# A minibinder for gluconokinase, edit by edit

The target is a gluconokinase from Sphingomonadaceae, an enzyme that phosphorylates gluconate.

Target sequence: MSGKIAGHSVAPLAIVVMGVSGSGKSTLGAALAARLDCPFLEGDGFHSAANVAKMREGIALTDADRWPWLDHLGAAMGQAVRQGGVVVAACSALKRAYRERLATATAEPIAFALLDAPLAELARRMGNRPGHYMPPSLLDSQLDTLERPGADEPALTLDSTQGQDRLADAILAWIAQRLAA

Starting binder, 75 residues: MSLLAAIAAFSLRLSSLPDPEEFRPLVEEREERLIEEMRESGEFSEEEIRNARRRMERIARRRERELRRRERRRR

The site combines a hydrophobic patch (L13, L36, V86, L172, I175) with the charged R35, D37, D165 and D169, and the target's N-terminal stretch lies alongside. The binder meets it with helices 1 and 3.

All structures and binding changes here come from computation, not measurement. Each round edits the best design so far, called the template. Edited positions are the binder's, and the residues they contact are the target's.

## Round 1: E to R at position 43, F to L at 44

In a binder loop, E43 grazes target S9, while F44 has no stable partner. In this model, the edits appear to leave the binder no better or worse at binding, and the template stands. R43 rests against S9 and L44 brushes it, peripheral contacts that seem to add little.

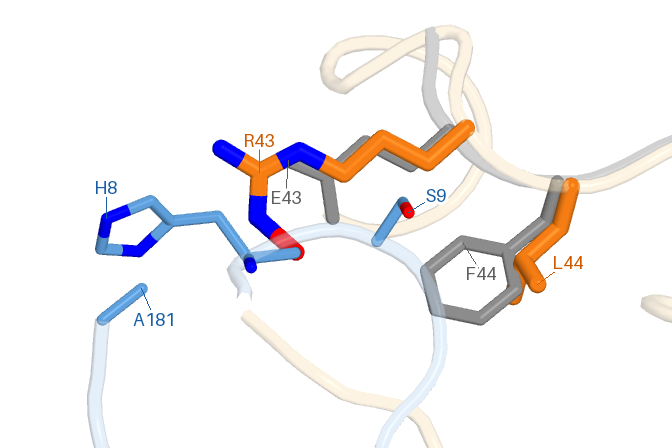
E to R at 43 and F to L at 44 near target H8 and S9, with old side chains gray, new ones orange and target residues blue. In every panel, a dashed line is a polar contact in that particular model; only those that persist from model to model count as bonds in the text.

## Round 2: L to I at position 3, R to S at 63

L3, in helix 1, skims target S9. R63, in helix 3, forms a salt bridge with D165 but lies near the positive R35. With these edits, the modelled complex seems more loosely bound, so neither is kept. I3 brushes S9 and V10, while S63 reaches nothing. The lost salt bridge is a plausible cause.

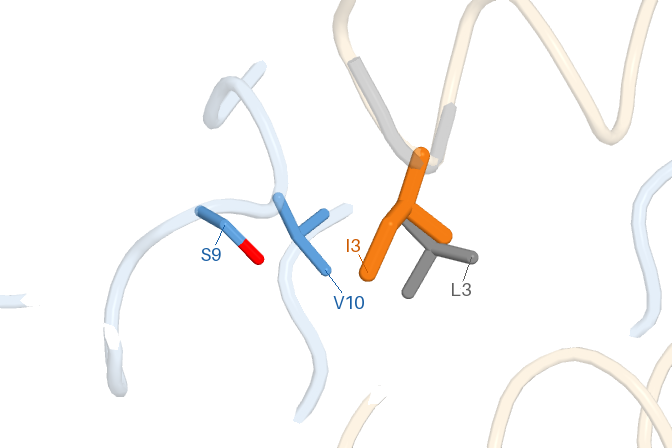
L to I at 3, beside target S9 and V10.

## Round 3: D to N at position 19, E to R at 43, E to Q at 48

Of these acidic residues, only E43 reaches the target, lightly, at S9. The edited binder is predicted to engage the target more tightly than the template does, and replaces it. R43 lies against S9; N19 and Q48 make no lasting contact. Shedding negative charge may suit a site rich in aspartate, though R43 brought no clear gain in round 1.

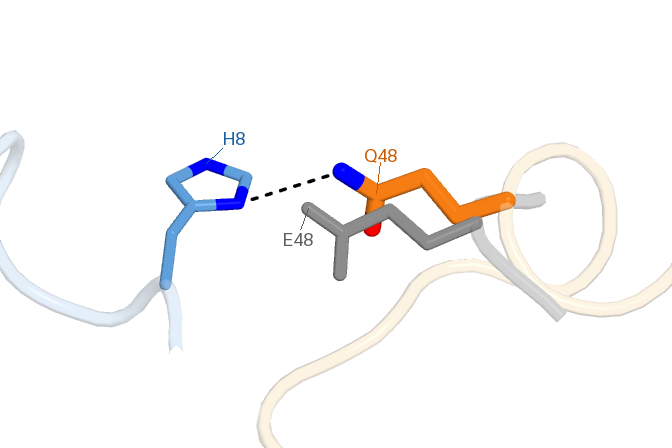
E to Q at 48, with target H8.

## Round 4: S to A at position 11, R to A at 13 and 73

S11, in helix 1, hydrogen-bonds to the backbone of target R35 and touches L172; neither arginine has a partner. In this model, the edits appear to improve binding, and all are carried forward. A11 gives up the hydrogen bond and nestles against R35 and L172. Alanine may suit this partly nonpolar spot, and it also favors helices, so any of the edits could contribute.

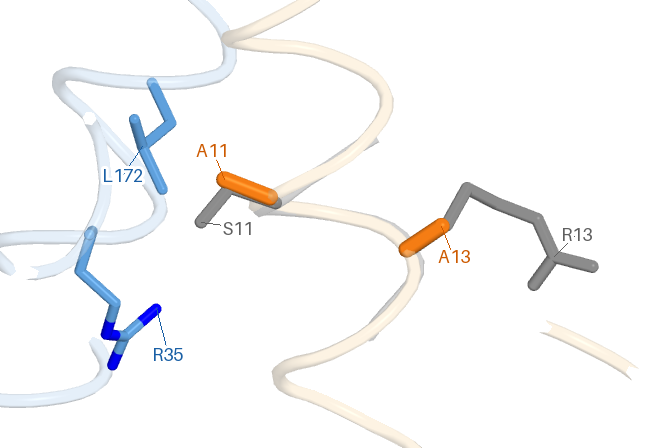
S to A at 11 and R to A at 13, with target R35 and L172.

## Round 5: A to Q at position 9, R to F at 43, R to Y at 63

A9 grazes target A176, R43 grazes H8 and S9, and R63 sits near R35. With these edits, the predicted complex seems looser, and the template stays. Q9 meets A176, F43 meets G7 and H8, and Y63 hydrogen-bonds to R35, although A11 loses that residue. The added contacts do not explain the decline.

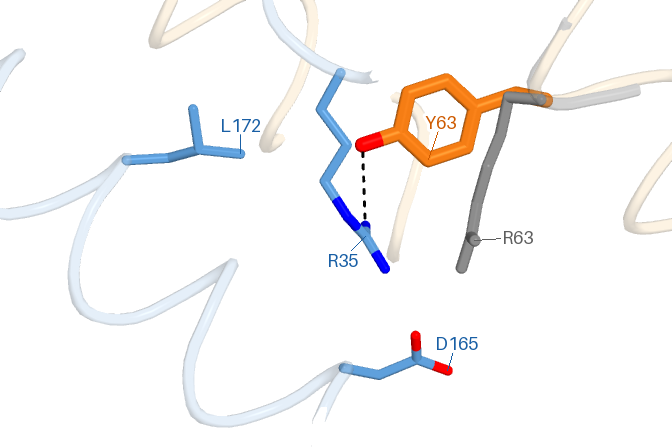
R to Y at 63, with target R35, D165 and L172.

## Round 6: A to V at position 8, F to L at 44, R to L at 55

A8 sits against target L172, I175 and A176, and F44 against S9. R55, in helix 3, touches D37 and hydrogen-bonds to the L36 backbone. This binder is expected to engage far less tightly than the template, and is dropped. V8 keeps its partners and L44 shifts to V10, but L55 cannot make the hydrogen bond. Binder residues L4, A5 and A11 each lose contact with the target's last helix, suggesting that valine props helix 1 away.

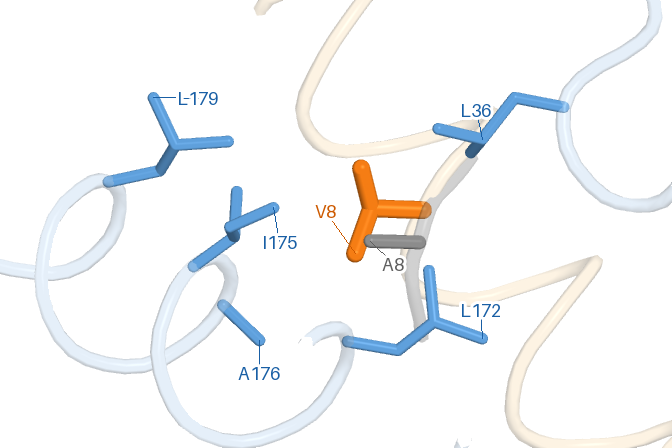
A to V at 8, facing target L172, I175 and A176.

## Round 7: S to K at position 15, I to W at 59, R to H at 62

S15 hydrogen-bonds to target D169, and I59 covers L36 and D37. R62 pairs with D37 and hydrogen-bonds to the A34 backbone. In this model, the edits appear to leave binding far worse, and are discarded. No reliable bound arrangement emerges. Added bulk at 15 and 59, or the loss of arginine's charge and reach, could be responsible.

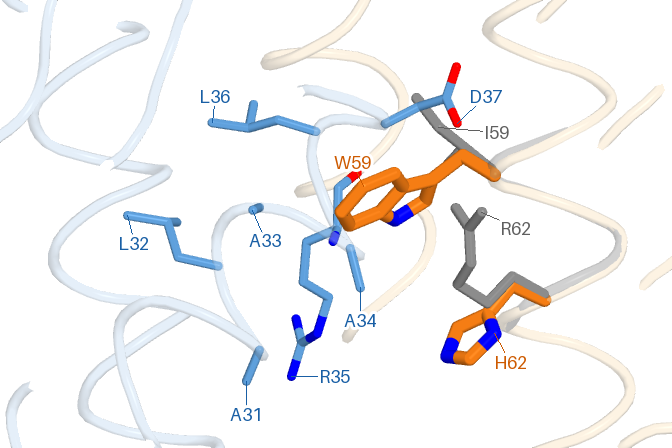
I to W at 59 and R to H at 62, overlaid on the template's complex near target A34, L36 and D37.

## Round 8: E to L at position 37, F to L at 44

The binder's E37, in helix 2, has no steady partner, and F44 leans on target S9. With these edits, the computed complex seems far more loosely bound, so the template remains. The binder's placement becomes uncertain. Since L44 was tolerated in round 1, suspicion falls on L37, but the templates differ and the contacts offer no explanation.

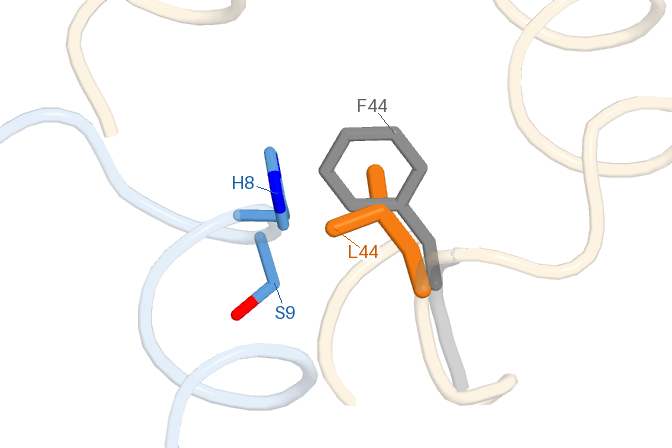
F to L at 44, overlaid on the template's complex beside target H8 and S9.

## Round 9: E to T at position 22, R to I at 30

Both residues lie in helix 2, with no stable target contact. The binder bearing these edits is predicted to engage more tightly, and becomes the template. T22 and I30 also stay off the interface. Elsewhere, binder I7 gains target L36 and I59 gains R35, while A5 loses A176 and A8 loses L172. The effect is probably indirect, perhaps a resettling of the helices.

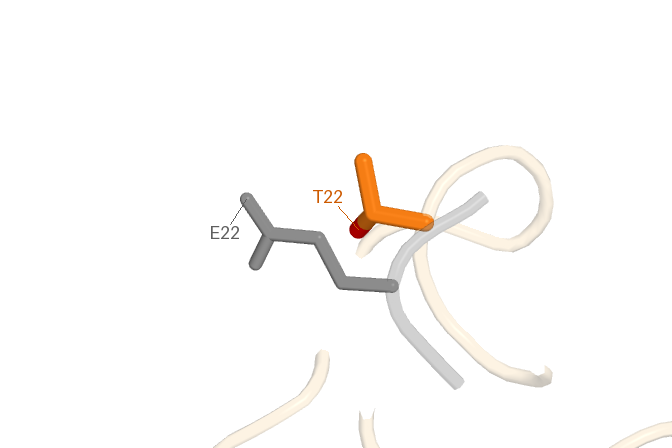
E to T at 22, with no target residue near enough to draw.

## Round 10: L to V at position 4, S to N at 15, R to Q at 55

L4 rests on target L13, V86 and I175. S15 hydrogen-bonds to R35 and D169, and R55 to the L36 backbone beside D37. In this model, the edits appear to weaken binding greatly, and none is kept. N15 and Q55 preserve those hydrogen bonds, but the shorter V4 misses I175. Poorer hydrophobic filling and the missing charge near D37 are both likely costs.

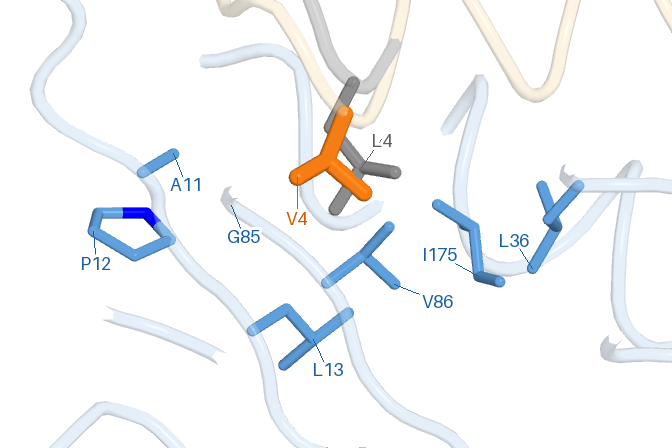
L to V at 4, among target L13, V86 and I175.

## Round 11: F to Y at position 44, Q to M at 48, R to E at 62

F44 lies on target S9, Q48 skims I5 and S9, and R62 holds A34 and D37. With these edits, the modelled complex seems much looser, and the template is retained. Y44 keeps S9 and M48 finds K4, but E62 has no partner. Reversing the charge beside D37 is the likeliest cause.

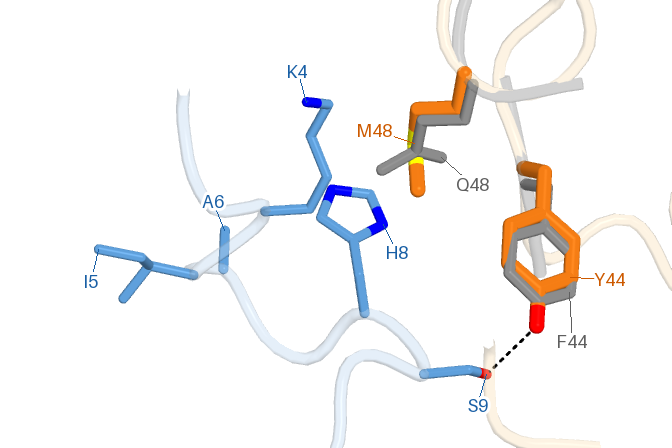
Q to M at 48 and F to Y at 44, along target K4, I5 and S9.

## Round 12: L to Y at position 12, Q to H at 48, R to L at 70

L12 contacts target D169, L172 and A173, Q48 grazes I5 and S9, and R70 forms a salt bridge with D165. This binder is predicted to engage far less tightly than the template, which stays. Y12 keeps the same neighbors and H48 meets A6, while L70 contacts nothing. The broken salt bridge may matter, as may the bulky ring at 12.

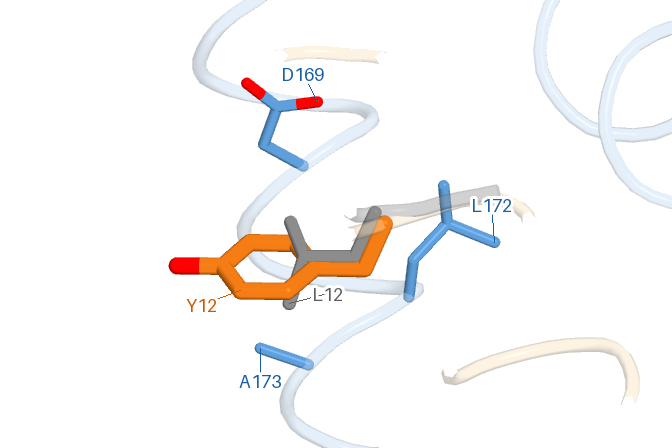
L to Y at 12, against target D169, L172 and A173.

## Round 13: F to Y at position 44, S to Y at 45, R to L at 58

F44 touches target S9, S45 brushes I5, and R58, in helix 3, forms a salt bridge with D37. In this model, the edits appear to leave binding far poorer, and are set aside. The binder finds no dependable position. Leucine cannot pair with D37, and the tyrosines may crowd the target's N-terminal stretch.

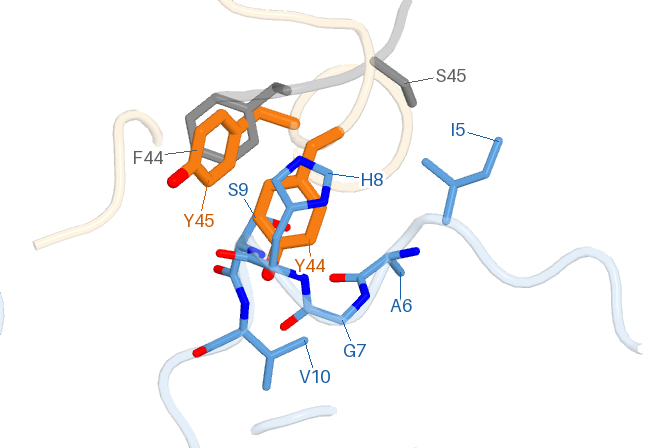
F to Y at 44 and S to Y at 45, overlaid on the template's complex near target I5 and S9.

## Round 14: S to E at position 15, R to W at 55

S15 bridges target R35 and D169, while R55 meets L36 and D37. With these edits, the predicted complex seems far more loosely bound, leaving the template in place. E15 gains a salt bridge with R35 but sits near the negative D169. W55 keeps the L36 hydrogen bond yet trades D37 for V86. A small neutral hydroxyl probably fits between opposite charges better than a carboxylate does.

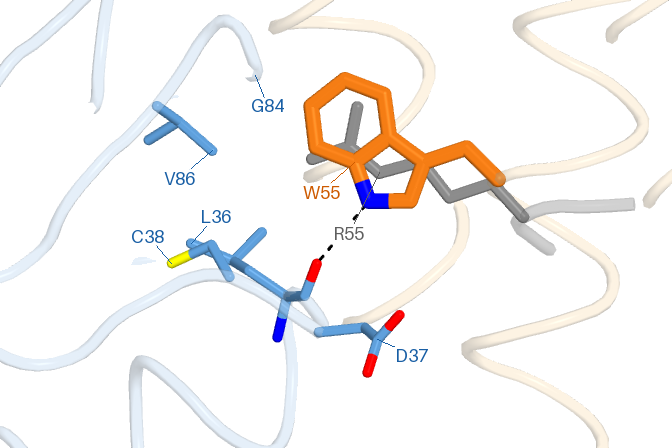
R to W at 55, with target L36, D37 and V86.

## Round 15: A to L at position 11, R to A at 62

A11 is tucked against target R35 and L172, and R62 grips A34 and D37. The edited binder is expected to engage far less tightly than the template, and is not kept. Its bound position cannot be trusted. Leucine may overfill a space that takes serine or alanine, and A62 can offer D37 no charge.

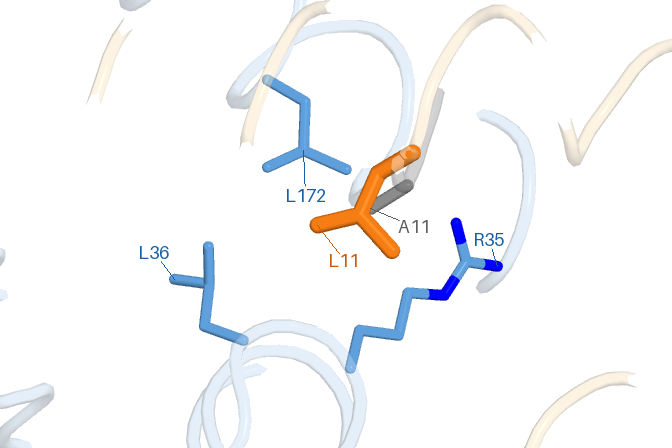
A to L at 11, beside target R35, L36 and L172.

## Round 16: S to N at position 2, L to F at 12, R to F at 70

S2 skims target S9 and A11, L12 contacts D169, L172 and A173, and R70 pairs with D165. In this model, the edits appear to make binding far worse, so the template holds. N2 hydrogen-bonds to the L179 backbone, but F12 loses L172 and F70 loses D165. As in round 12, a ring at 12 accompanies a broken salt bridge, so their effects cannot be separated.

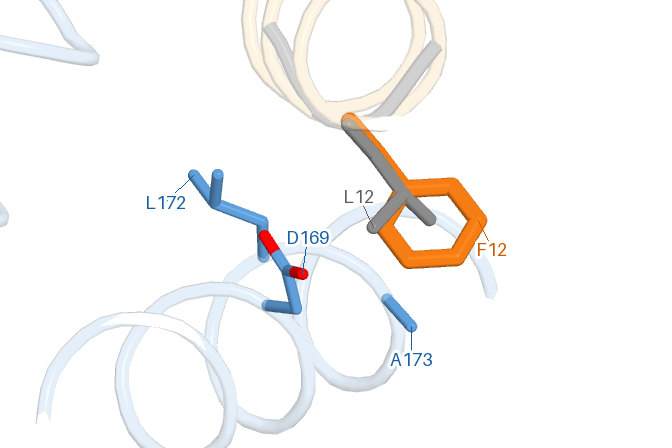
L to F at 12, with target D169, L172 and A173.

## Round 17: L to M at position 3, A to V at 5, S to V at 15

L3 makes a backbone-to-backbone hydrogen bond with target S9, A5 touches A180, and S15 bonds to R35 and D169. With these edits, the computed complex seems much looser, and they are discarded. No convincing arrangement is found. V15 lacks serine's hydroxyl, and branched valines may also unsettle helix 1.

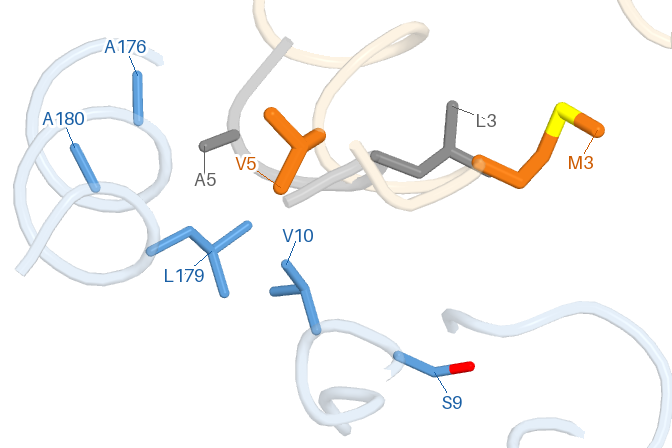
A to V at 5 and L to M at 3, overlaid on the template's complex near target S9, V10 and A180.

## The resulting design

The best design is the template from round 9, which also carries the edits of rounds 3 and 4. Its predicted binding is far better than the starting binder's, and its interface is modelled with confidence.

Final sequence: MSLLAAIAAFALALSSLPNPETFRPLVEEIEERLIEEMRESGRFSEEQIRNARRRMERIARRRERELRRRERARR

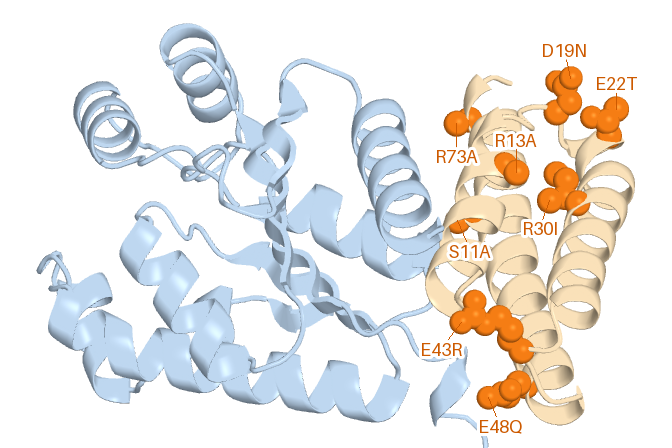
The final complex, with the target pale blue, the binder pale orange and side chains changed from the start as orange spheres.

## What this target wants

Because edits came in groups, preferences at single positions are inferences. On binder helix 1, the predictions favor leucine at 4 and 12 and isoleucine at 7 for the hydrophobic patch, with alanine at 5, 8 and 11, where the helix approaches closely. Position 15 appears to need serine's small hydroxyl between target R35 and D169.

On helix 3, they favor isoleucine at 59 over target L36, arginines at 55, 58 and 62 around D37, and arginines at 63 and 70 toward D165. Every variant that replaced one of these arginines is predicted to bind worse, even when it gained other contacts.

The predictions argue against enlarging the close-fitting residues of helix 1, shortening the side chain at 4, or putting acids beside the target's aspartates. The modelled gains come mostly with edits to charged residues outside the main interface, which leave these anchors intact.